The target is a lysozyme from Alphaproteobacteria, possibly a single domain of a longer protein. Lysozymes cleave the peptidoglycan of bacterial cell walls.

Target sequence: MIVSEEGLEFLVEEEGKEYKAYPDPGPSGYPWTIGVGHTGADVYPGLVWTDEQIREALINDAAVAGSIVNGHVTVPLTQSQFDALVSFVFNIGQGIPGQRDGFVWLRSGYHSTMLRKLNAGDYKGAADEFPKWANPPLPGLIRRRAKEREMFLRGIV

The site centres on a glutamate-rich helical stretch, E5 to E15, and the loop that follows it, including G16, K17 and Y22. Helical residues such as R55, L58 and R143 lie nearby, as do P25 and L138 in loops. The binder is a 122-residue nanobody that meets this surface with all three of its CDR loops.

Starting nanobody: EVQLQASGGGLVQAGGSLRLSCAASGSTVSFDIMAWYRQSPGKERELVAKSILGRVSYADSVKGRFTISNDAAKNTVDLQMNSLKPEDTAVYYCNARGFRRPGGEVLREEVWGQGTQVTVSS

Predicted structure:
Amino acid sequence: MIVSEEGLEFLVEEEGKEYKAYPDPGPSGYPWTIGVGHTGADVYPGLVWTDEQIREALINDAAVAGSIVNGHVTVPLTQSQFDALVSFVFNIGQGIPGQRDGFVWLRSGYHSTMLRKLNAGDYKGAADEFPKWANPPLPGLIRRRAKEREMFLRGIV
Amino acid sequence: EVQLQASGGGLVQAGGSLRLSCAASGSTVSFDIMAWYRQSPGKERELVAKSILGRVSYADSVKGRFTISNDAAKNTVDLQMNSLKPEDTAVYYCNARGFRRPGGEVLREEVWGQGTQVTVSS
């Protein structure tokens, strides 16, 4: 599956867009961010992007998130469910055993509860995991997880 | 304060063309998502064309006939309408949305233009 136009619009709305690299508001100042939520070793103070660079990075970053969802989810997804998961993975990442909790991997080395419930066919149980991923519990992050959960449930009557 | 001014509407014969233009005034706010909507009498407003950071999409009813374009430096969004049909008769509205995140909460801005009437005679 590929992220829809609605899914890309949601990413722009939730991540915002900036032409100039800016630091994380936390105490470390990392990671530095540019464009639509893009981080990485290619982002440094004073970096400026064009609209074309921002668009290209967004499409590539969304595709990476989409490939992680496609590679680990073994049950059928609606487009709205896929887009919600892409937004989640875009923001949280897939995780790294021993280091970082994410959509696929917890620090413990287990799969996330969201992924385990989803692959067991428990779509509603998976949806209820979104709110647990608002750390720190910033109002904007809480609202984003709620919007992602709502988008995920849109296909479930 | 930013305002959108839509222009270019009018009366045209079927098969003709019009170019709608929507210009921002006031601030230098950049817009990330721009769209044209239309509303016929007694019907709900419908999306006609959208640009998300330059990626364009169209309603099925206008594909191949309409083209959305934007100039971020001038804060304009245009709708070129070709091969017009009587069913394209509507009030056309432009919409622009910007999302800034300079290290904190996303600052969301949305602006609507006033409608411009397009009438296509048979």
């Amino acid at each position: 599956m590929i992220v829809s136009e609605e899914g890309l619009e949601f990413l722009v709305e939730e991540e915002g867009k900036e032409y100039k690299a800016y630091p994380d508001p936390g105490p470390s100042g990392y990671p530095w961010t540019i464009g639509v939520g893009h981080t990485g070793a290619d982002v440094y103070p004073g970096l400026v992007w064009t609209d074309e660079q921002i668009r290209e990075a967004l499409i590539n970053d969304a595709a990476v998130a989409g490939s992680i969802v496609n590679g680990h989810v073994t049950v059928p997804l609606t487009q709205s469910q896929f887009d919600a998961l892409v937004s989640f993975v875009f923001n949280i990442g897939q995780g790294i055993p021993g280091q970082r909790d994410g959509f696929v991997w917890l620090r413990s080395g287990y799969h996330s509860t969201m992924l385990r419930k989803l692959n067991a066919g428990d779509y509603k149980g998976a949806a209820d995991e979104f709110p647990k991923w608002a750390n720190p519990p910033l109002p904007g992050l809480i609202r984003r997880r709620a919007k992602e959960r709502e988008m995920f449930l849109r296909g479930i009557v | 304060e930013v305002q959108l001014q839509a222009s270019g509407g009018g009366l045209v014969q079927a098969g003709g063309s019009l170019r709608l233009s929507c210009a921002a005034s006031g601030s230098t706010v950049s817009f990330d998502i721009m769209a044209w909507y239309r509303q016929s009498p007694g019907k709900e407003r419908e999306l006609v064309a959208k640009s998300i950071l330059g990626r364009v999409s169209y309603a099925d009813s206008v594909k191949g006939r309409f083209t959305i374009s934007n100039d971020a430096a001038k804060n304009t969004v245009d709708l070129q309408m070709n091969s017009l049909k009587p069913e394209d008769t509507a009030v056309y509205y432009c919409n622009a949305r910007g999302f800034r995140r300079p290290g904190g909460e996303v600052l969301r801005e949305e602006v609507w233009g006033q409608g411009t009437q397009v009438t296509v005679s048979s």

Residues are numbered sequentially along each chain, not by an antibody scheme. All structures and binding effects here are computed, and none has been measured. Each variant is compared with the reference, meaning the best design so far, and every mutation is in the nanobody.

The first variant, R108I, replaces a CDR3 arginine that hydrogen-bonds to the backbone of target E13 and forms a salt bridge with E14, while lying near the like charge of K147. It is a poorer predicted binder and is set aside. No reliable binding arrangement emerges. Isoleucine removes the possible repulsion, but losing a polar side chain beside the glutamates probably costs more.

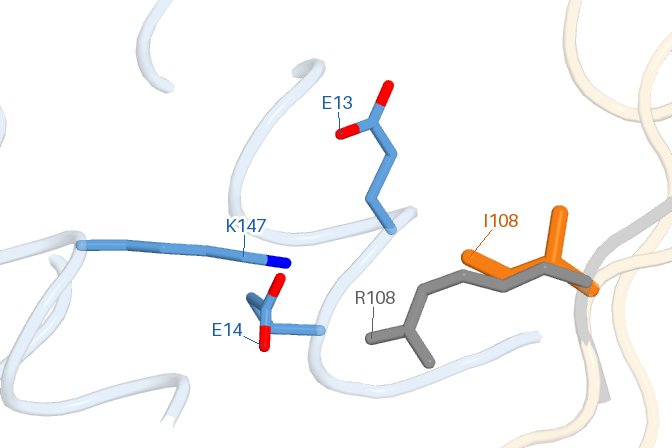
R108I near target E13, E14 and K147, with the old side chain gray, the new one orange and target residues blue. Here and below, any dashes link polar atoms that lie close in one sampled model; some don't hold up in repeat predictions, and the text doesn't count them.

R101T shortens another CDR3 arginine, which pairs with target E15, lies against Y22 and makes a backbone hydrogen bond to E18. The variant underperforms in silico, and its placement on the target is uncertain. Threonine is uncharged and probably too short to span these partners.

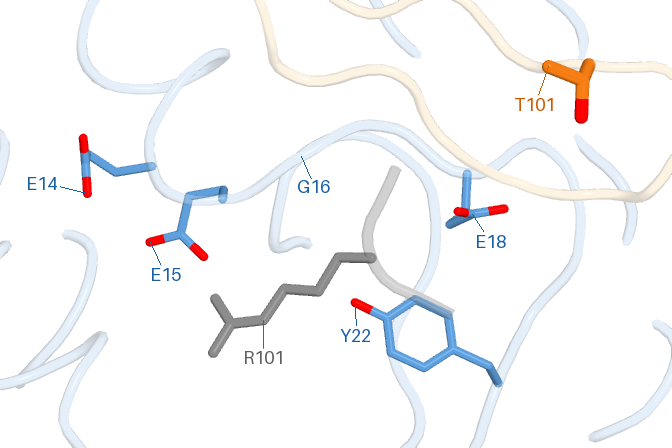
R101T near target E15, E18 and Y22.

In CDR2, S57R puts arginine in place of a serine that hydrogen-bonds to target E5. The modelled interface deteriorates, leaving no dependable structure to inspect. Although a positive charge seems suited to this acidic helix, the position may lack room for so long a side chain.

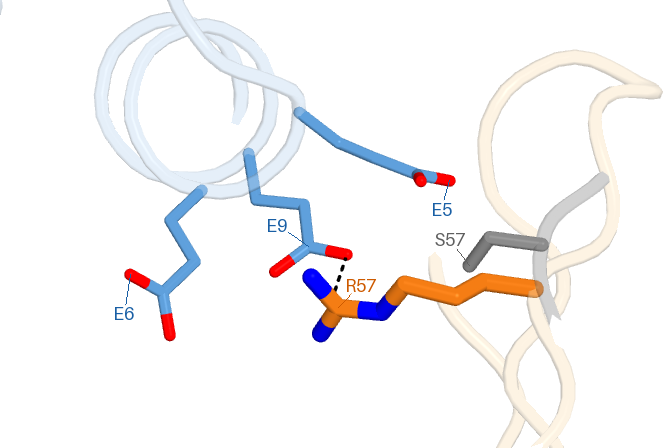
S57R near target E5, E6 and E9.

F99K removes a CDR3 phenylalanine that rests on target V12 and E13 and shares a backbone hydrogen bond with K17. The result is a poorer predicted binder with no well-defined docking. Lysine could in principle keep the backbone bond, so the likelier loss is the ring's broad nonpolar surface.

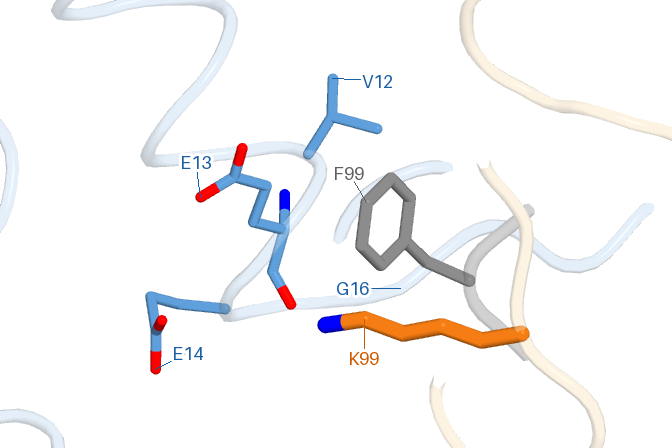
F99K near target V12, E13 and G16.

L53D changes a CDR2 leucine that contacts target V12 and K17 and makes a backbone hydrogen bond to the target's R55. This variant underperforms in silico and cannot be positioned with confidence. Despite the basic neighbours, aspartate is probably a poor exchange for hydrophobic contact with V12.

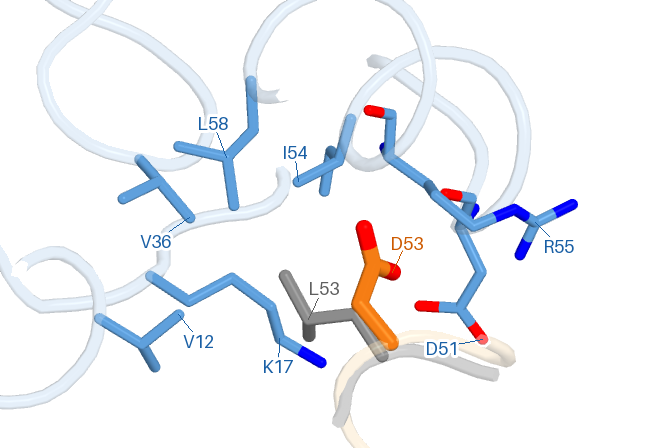
L53D near target V12, K17 and R55.

The next variant combines I33R, L53F and G103V. In the reference, I33 of CDR1 lies against target E9, L53 contacts V12 and K17, and G103 of CDR3 only grazes P25. The modelled interface deteriorates, and the starting design remains the reference. All three mutations add bulk, so crowding is possible, but without a trustworthy complex or separate tests none can be singled out.

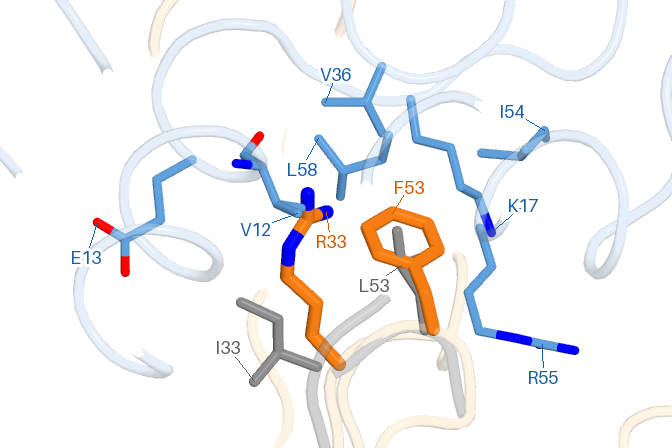
L53F and I33R near target V12, E13, K17 and R55.

L53Y, made alone, offers an aromatic ring and a hydroxyl where leucine meets target V12, K17 and R55. It is a far better predicted binder and becomes the reference. The tyrosine lies against target V12, R55 and L58. Elsewhere, nanobody S30 gains a backbone hydrogen bond to target K17, I52 reaches L8, and the nanobody's own R55 bonds to the backbone of V3. Nanobody R101 loses its bond to E18, and R108 its salt bridge with E14. The larger side chain plausibly covers more of the nonpolar patch, though the surrounding adjustments may also contribute.

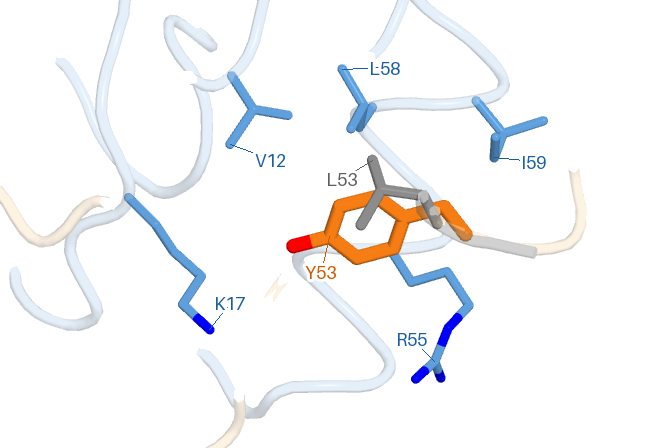
L53Y near target V12, K17, R55 and L58.

D32A trims a CDR1 aspartate that forms a salt bridge with target K17 and touches both K17 and V12. The variant underperforms badly in silico, yielding no credible complex. Alanine cannot pair with lysine, which suggests that this charge pair helps to hold CDR1 in place.

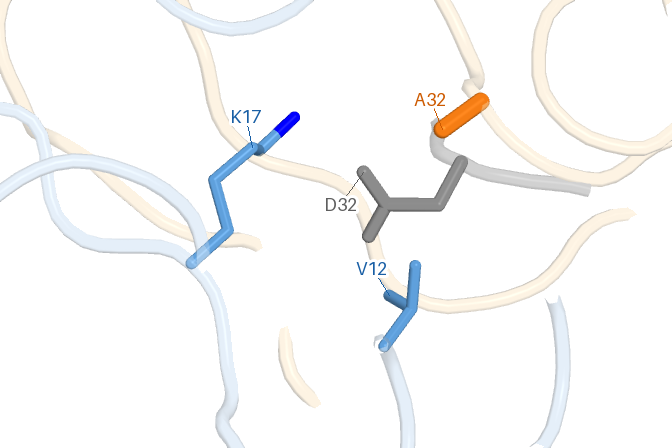
D32A near target V12 and K17.

I52L exchanges one isomer for another in CDR2, where isoleucine sits against target E5, L8 and E9. The modelled interface deteriorates. Leucine keeps contact with L8 and E9 but loses E5. Since size and hydrophobicity hardly change, the position of the side-chain branch probably matters to the fit against the helix.

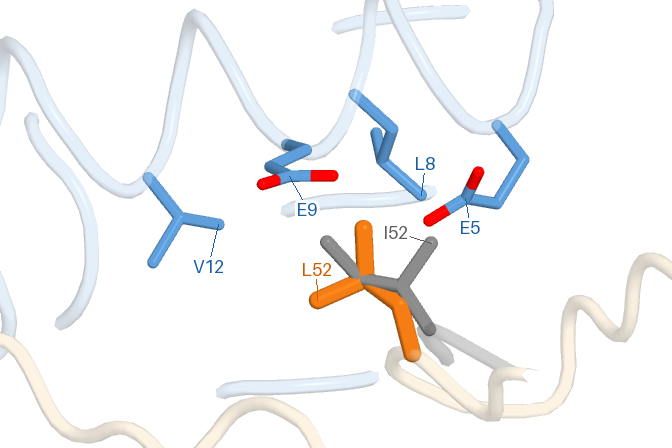
I52L near target E5, L8 and E9.

R101P replaces an arginine that now hydrogen-bonds to the backbone of target E14 and E15, shares a backbone bond with K17, and both bonds to and lies against Y22. This is a much poorer predicted binder, and its docking is unresolved. Like threonine, proline lacks arginine's reach and charge. It also has no backbone NH and may distort the loop.

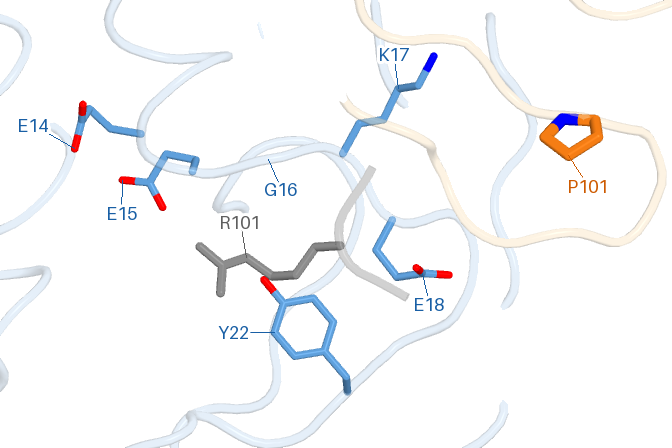
R101P near target E14, E15, K17 and Y22.

V106E introduces a carboxylate where a CDR3 valine rests on target G16. The modelled interface deteriorates sharply, and no convincing arrangement is found. A likely cause is repulsion from the neighbouring target glutamates, E13 to E15, together with the loss of a compact nonpolar contact.

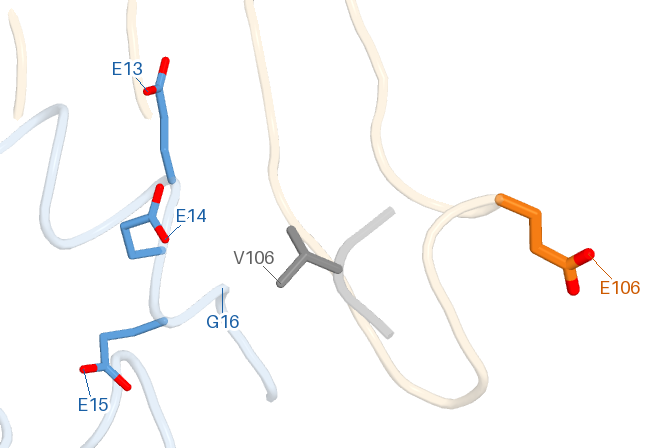
V106E near target E13, E14, E15 and G16.

I52E places glutamate at the CDR2 position that contacts target E5, L8 and E9. The variant underperforms by a wide margin in silico, with its position on the target left in doubt. It probably sacrifices the fit of isoleucine while forcing a negative charge between others.

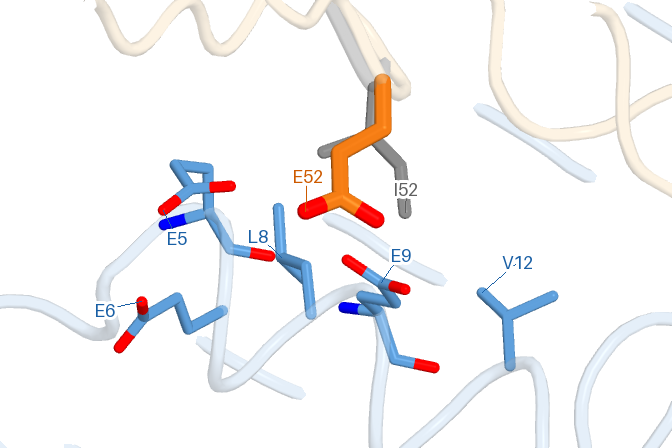
I52E near target E5, L8 and E9.

Y53S keeps a hydroxyl but removes the ring that lies against target V12, R55 and L58. It is a far poorer predicted binder and has no reliably modelled complex, so the L53Y design remains the reference. Together with the aspartate result, this suggests that position 53 needs substantial nonpolar surface.

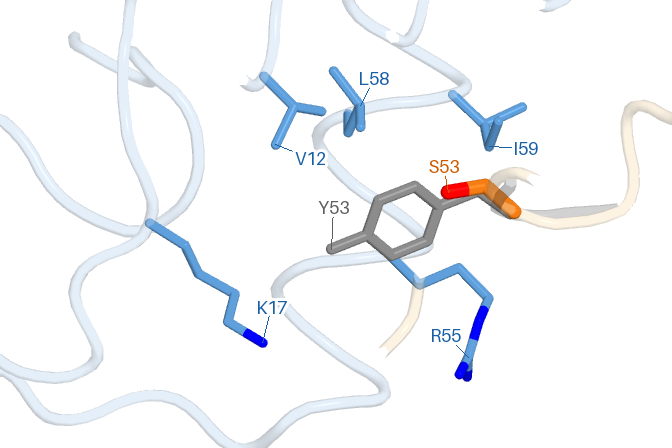
Y53S near target V12, R55 and L58.

K50R, Y53L and P102K are then made together. K50 of CDR2 pairs with target E9, Y53 covers V12, R55 and L58, and P102 of CDR3 only brushes E18. The modelled interface improves greatly, and all three mutations are carried forward. R50 forms salt bridges with both target E6 and E9. The restored L53 contacts target V12 and R55 and regains its backbone bond to the latter, while K102 finds no lasting partner.

Elsewhere, nanobody R55 gains a salt bridge with target E5, I33 reaches V12, and R97 settles against E9. The contacts of nanobody S30 with K17, D32 with V12 and I52 with L8 are lost. Arginine's broader charged group at position 50 is an attractive explanation, but no variant isolates it. Nor does the result show that leucine is preferable to tyrosine, which did better in the earlier direct comparison.

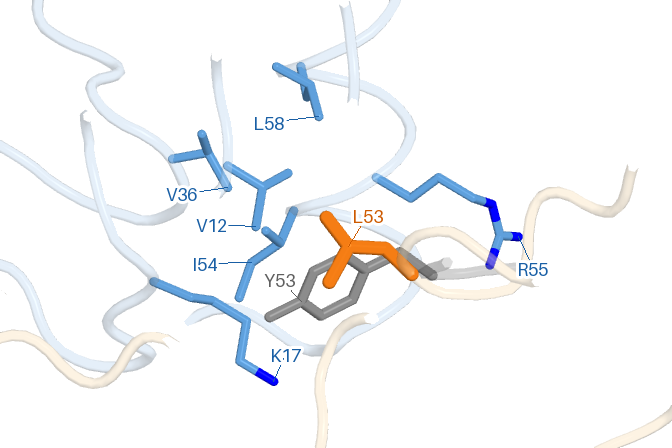
Y53L near target V12, K17, R55 and L58.

G104Y adds a large side chain at a CDR3 glycine that has no persistent contact with the target. The variant outperforms the reference in silico and replaces it. Y104 lies against target P25 and L138 and hydrogen-bonds to the backbone of G26. Nanobody L53 gains contact with K17 and F99 with G16, and R101 recovers its backbone bond to E18 while losing its hydrogen bond to Y22. Nanobody R108 gives up its interactions with E13 and E14, so these appear dispensable in this setting. The gain probably comes from extending the interface onto a patch that suits both a ring and a hydrogen-bonding group.

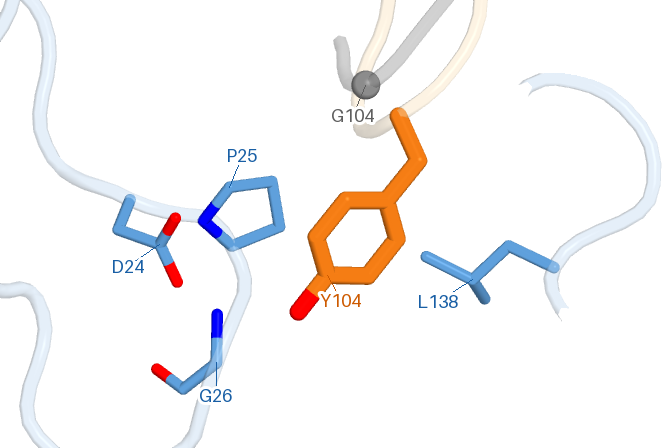
G104Y near target P25, G26 and L138.

Another variant combines R55K, F99L and R100L. Nanobody R55, in CDR2, pairs with target E5 and lies against E5 and L8. F99 covers V12, E13 and G16 and shares a backbone bond with K17, while R100 only skims K17 and E18. The variant is a much poorer predicted binder and is discarded. The nanobody shifts on the target, leaving K55 touching only E5, L99 only G16, and L100 nothing consistently. Nanobody D32 trades its salt bridge with K17 for a backbone contact, and I33 leaves E9 and V12. A new salt bridge between nanobody R101 and target E18 does not compensate. Reduced packing at positions 55 and 99 may unseat the loops, but the individual effects cannot be separated.

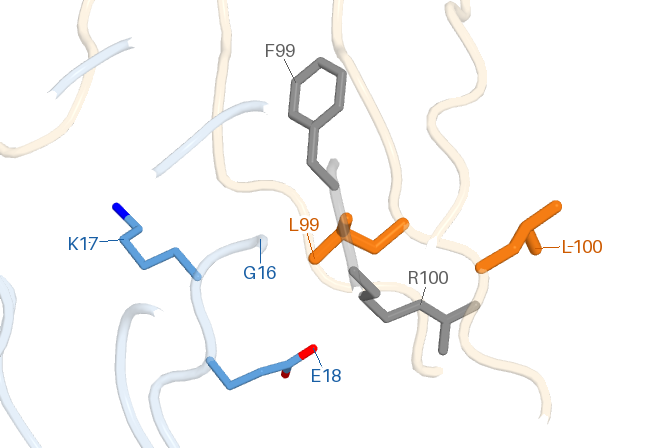
F99L and R100L near target G16, K17 and E18.

D32A, R50K and I52L together alter the aspartate paired with target K17, the arginine bridging E6 and E9, and the isoleucine against E5 and E9. The modelled interface deteriorates markedly, and the reference stands. A32 still touches K17 but has no salt bridge, K50 pairs only with E9, and L52 contacts L8 and E9. Nanobody R55 and S57 lose their packing against E5, although F31 gains a backbone bond to K17. D32A and I52L were each unfavorable alone in an earlier reference, so this result cannot establish the cost of R50K.

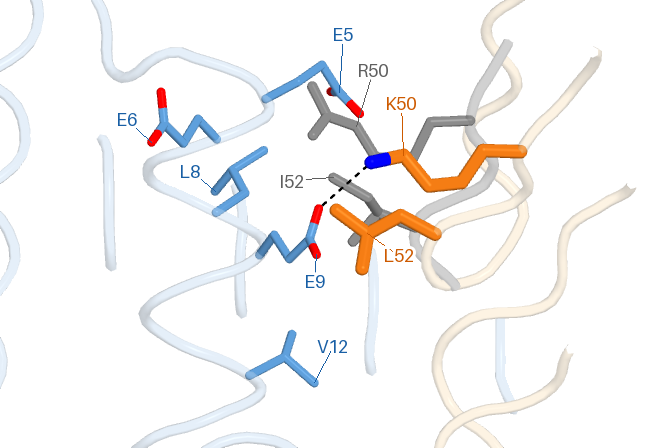
I52L and R50K near target E5, E6, L8 and E9.

The best design overall is the one reached with G104Y. It differs from the start by K50R, P102K and G104Y, with position 53 back at leucine. It is a far better predicted binder than the starting nanobody, and its interface is modelled with confidence.

Final nanobody: EVQLQASGGGLVQAGGSLRLSCAASGSTVSFDIMAWYRQSPGKERELVARSILGRVSYADSVKGRFTISNDAAKNTVDLQMNSLKPEDTAVYYCNARGFRRKGYEVLREEVWGQGTQVTVSS

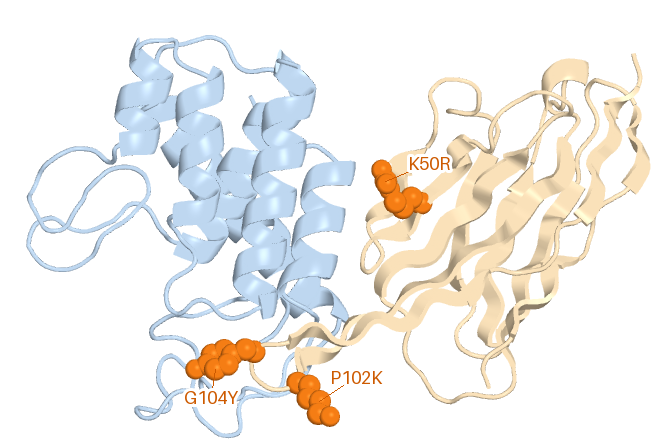
The final complex, with the target pale blue, the nanobody pale orange and side chains that differ from the start as orange spheres.

Against this target, the predictions favor well-placed charges around closely fitting nonpolar side chains. In the best design, nanobody R50, R55 and R97 meet the target's acidic helix at E5, E6, E9 and E13, while D32 pairs with target K17 and E105 with R143. Of these, only D32 has support from a single mutation. Position 101 favors a long, hydrogen-bonding arginine beside target E15 and Y22.

For packing, the predictions favor isoleucine at nanobody position 52, leucine or tyrosine at 53 and phenylalanine at 99, around target L8, E9 and V12. They also favor valine at 106 against target G16, and tyrosine at 104 reaching P25 and L138. They disfavor acidic residues at 52, 53 and 106, serine at 53, and replacing R101, R108 or D32 with the shorter uncharged residues tried. Positive charge is not a general remedy for this acidic surface, since arginine at 57 and lysine at 99 both give poorer predicted binders.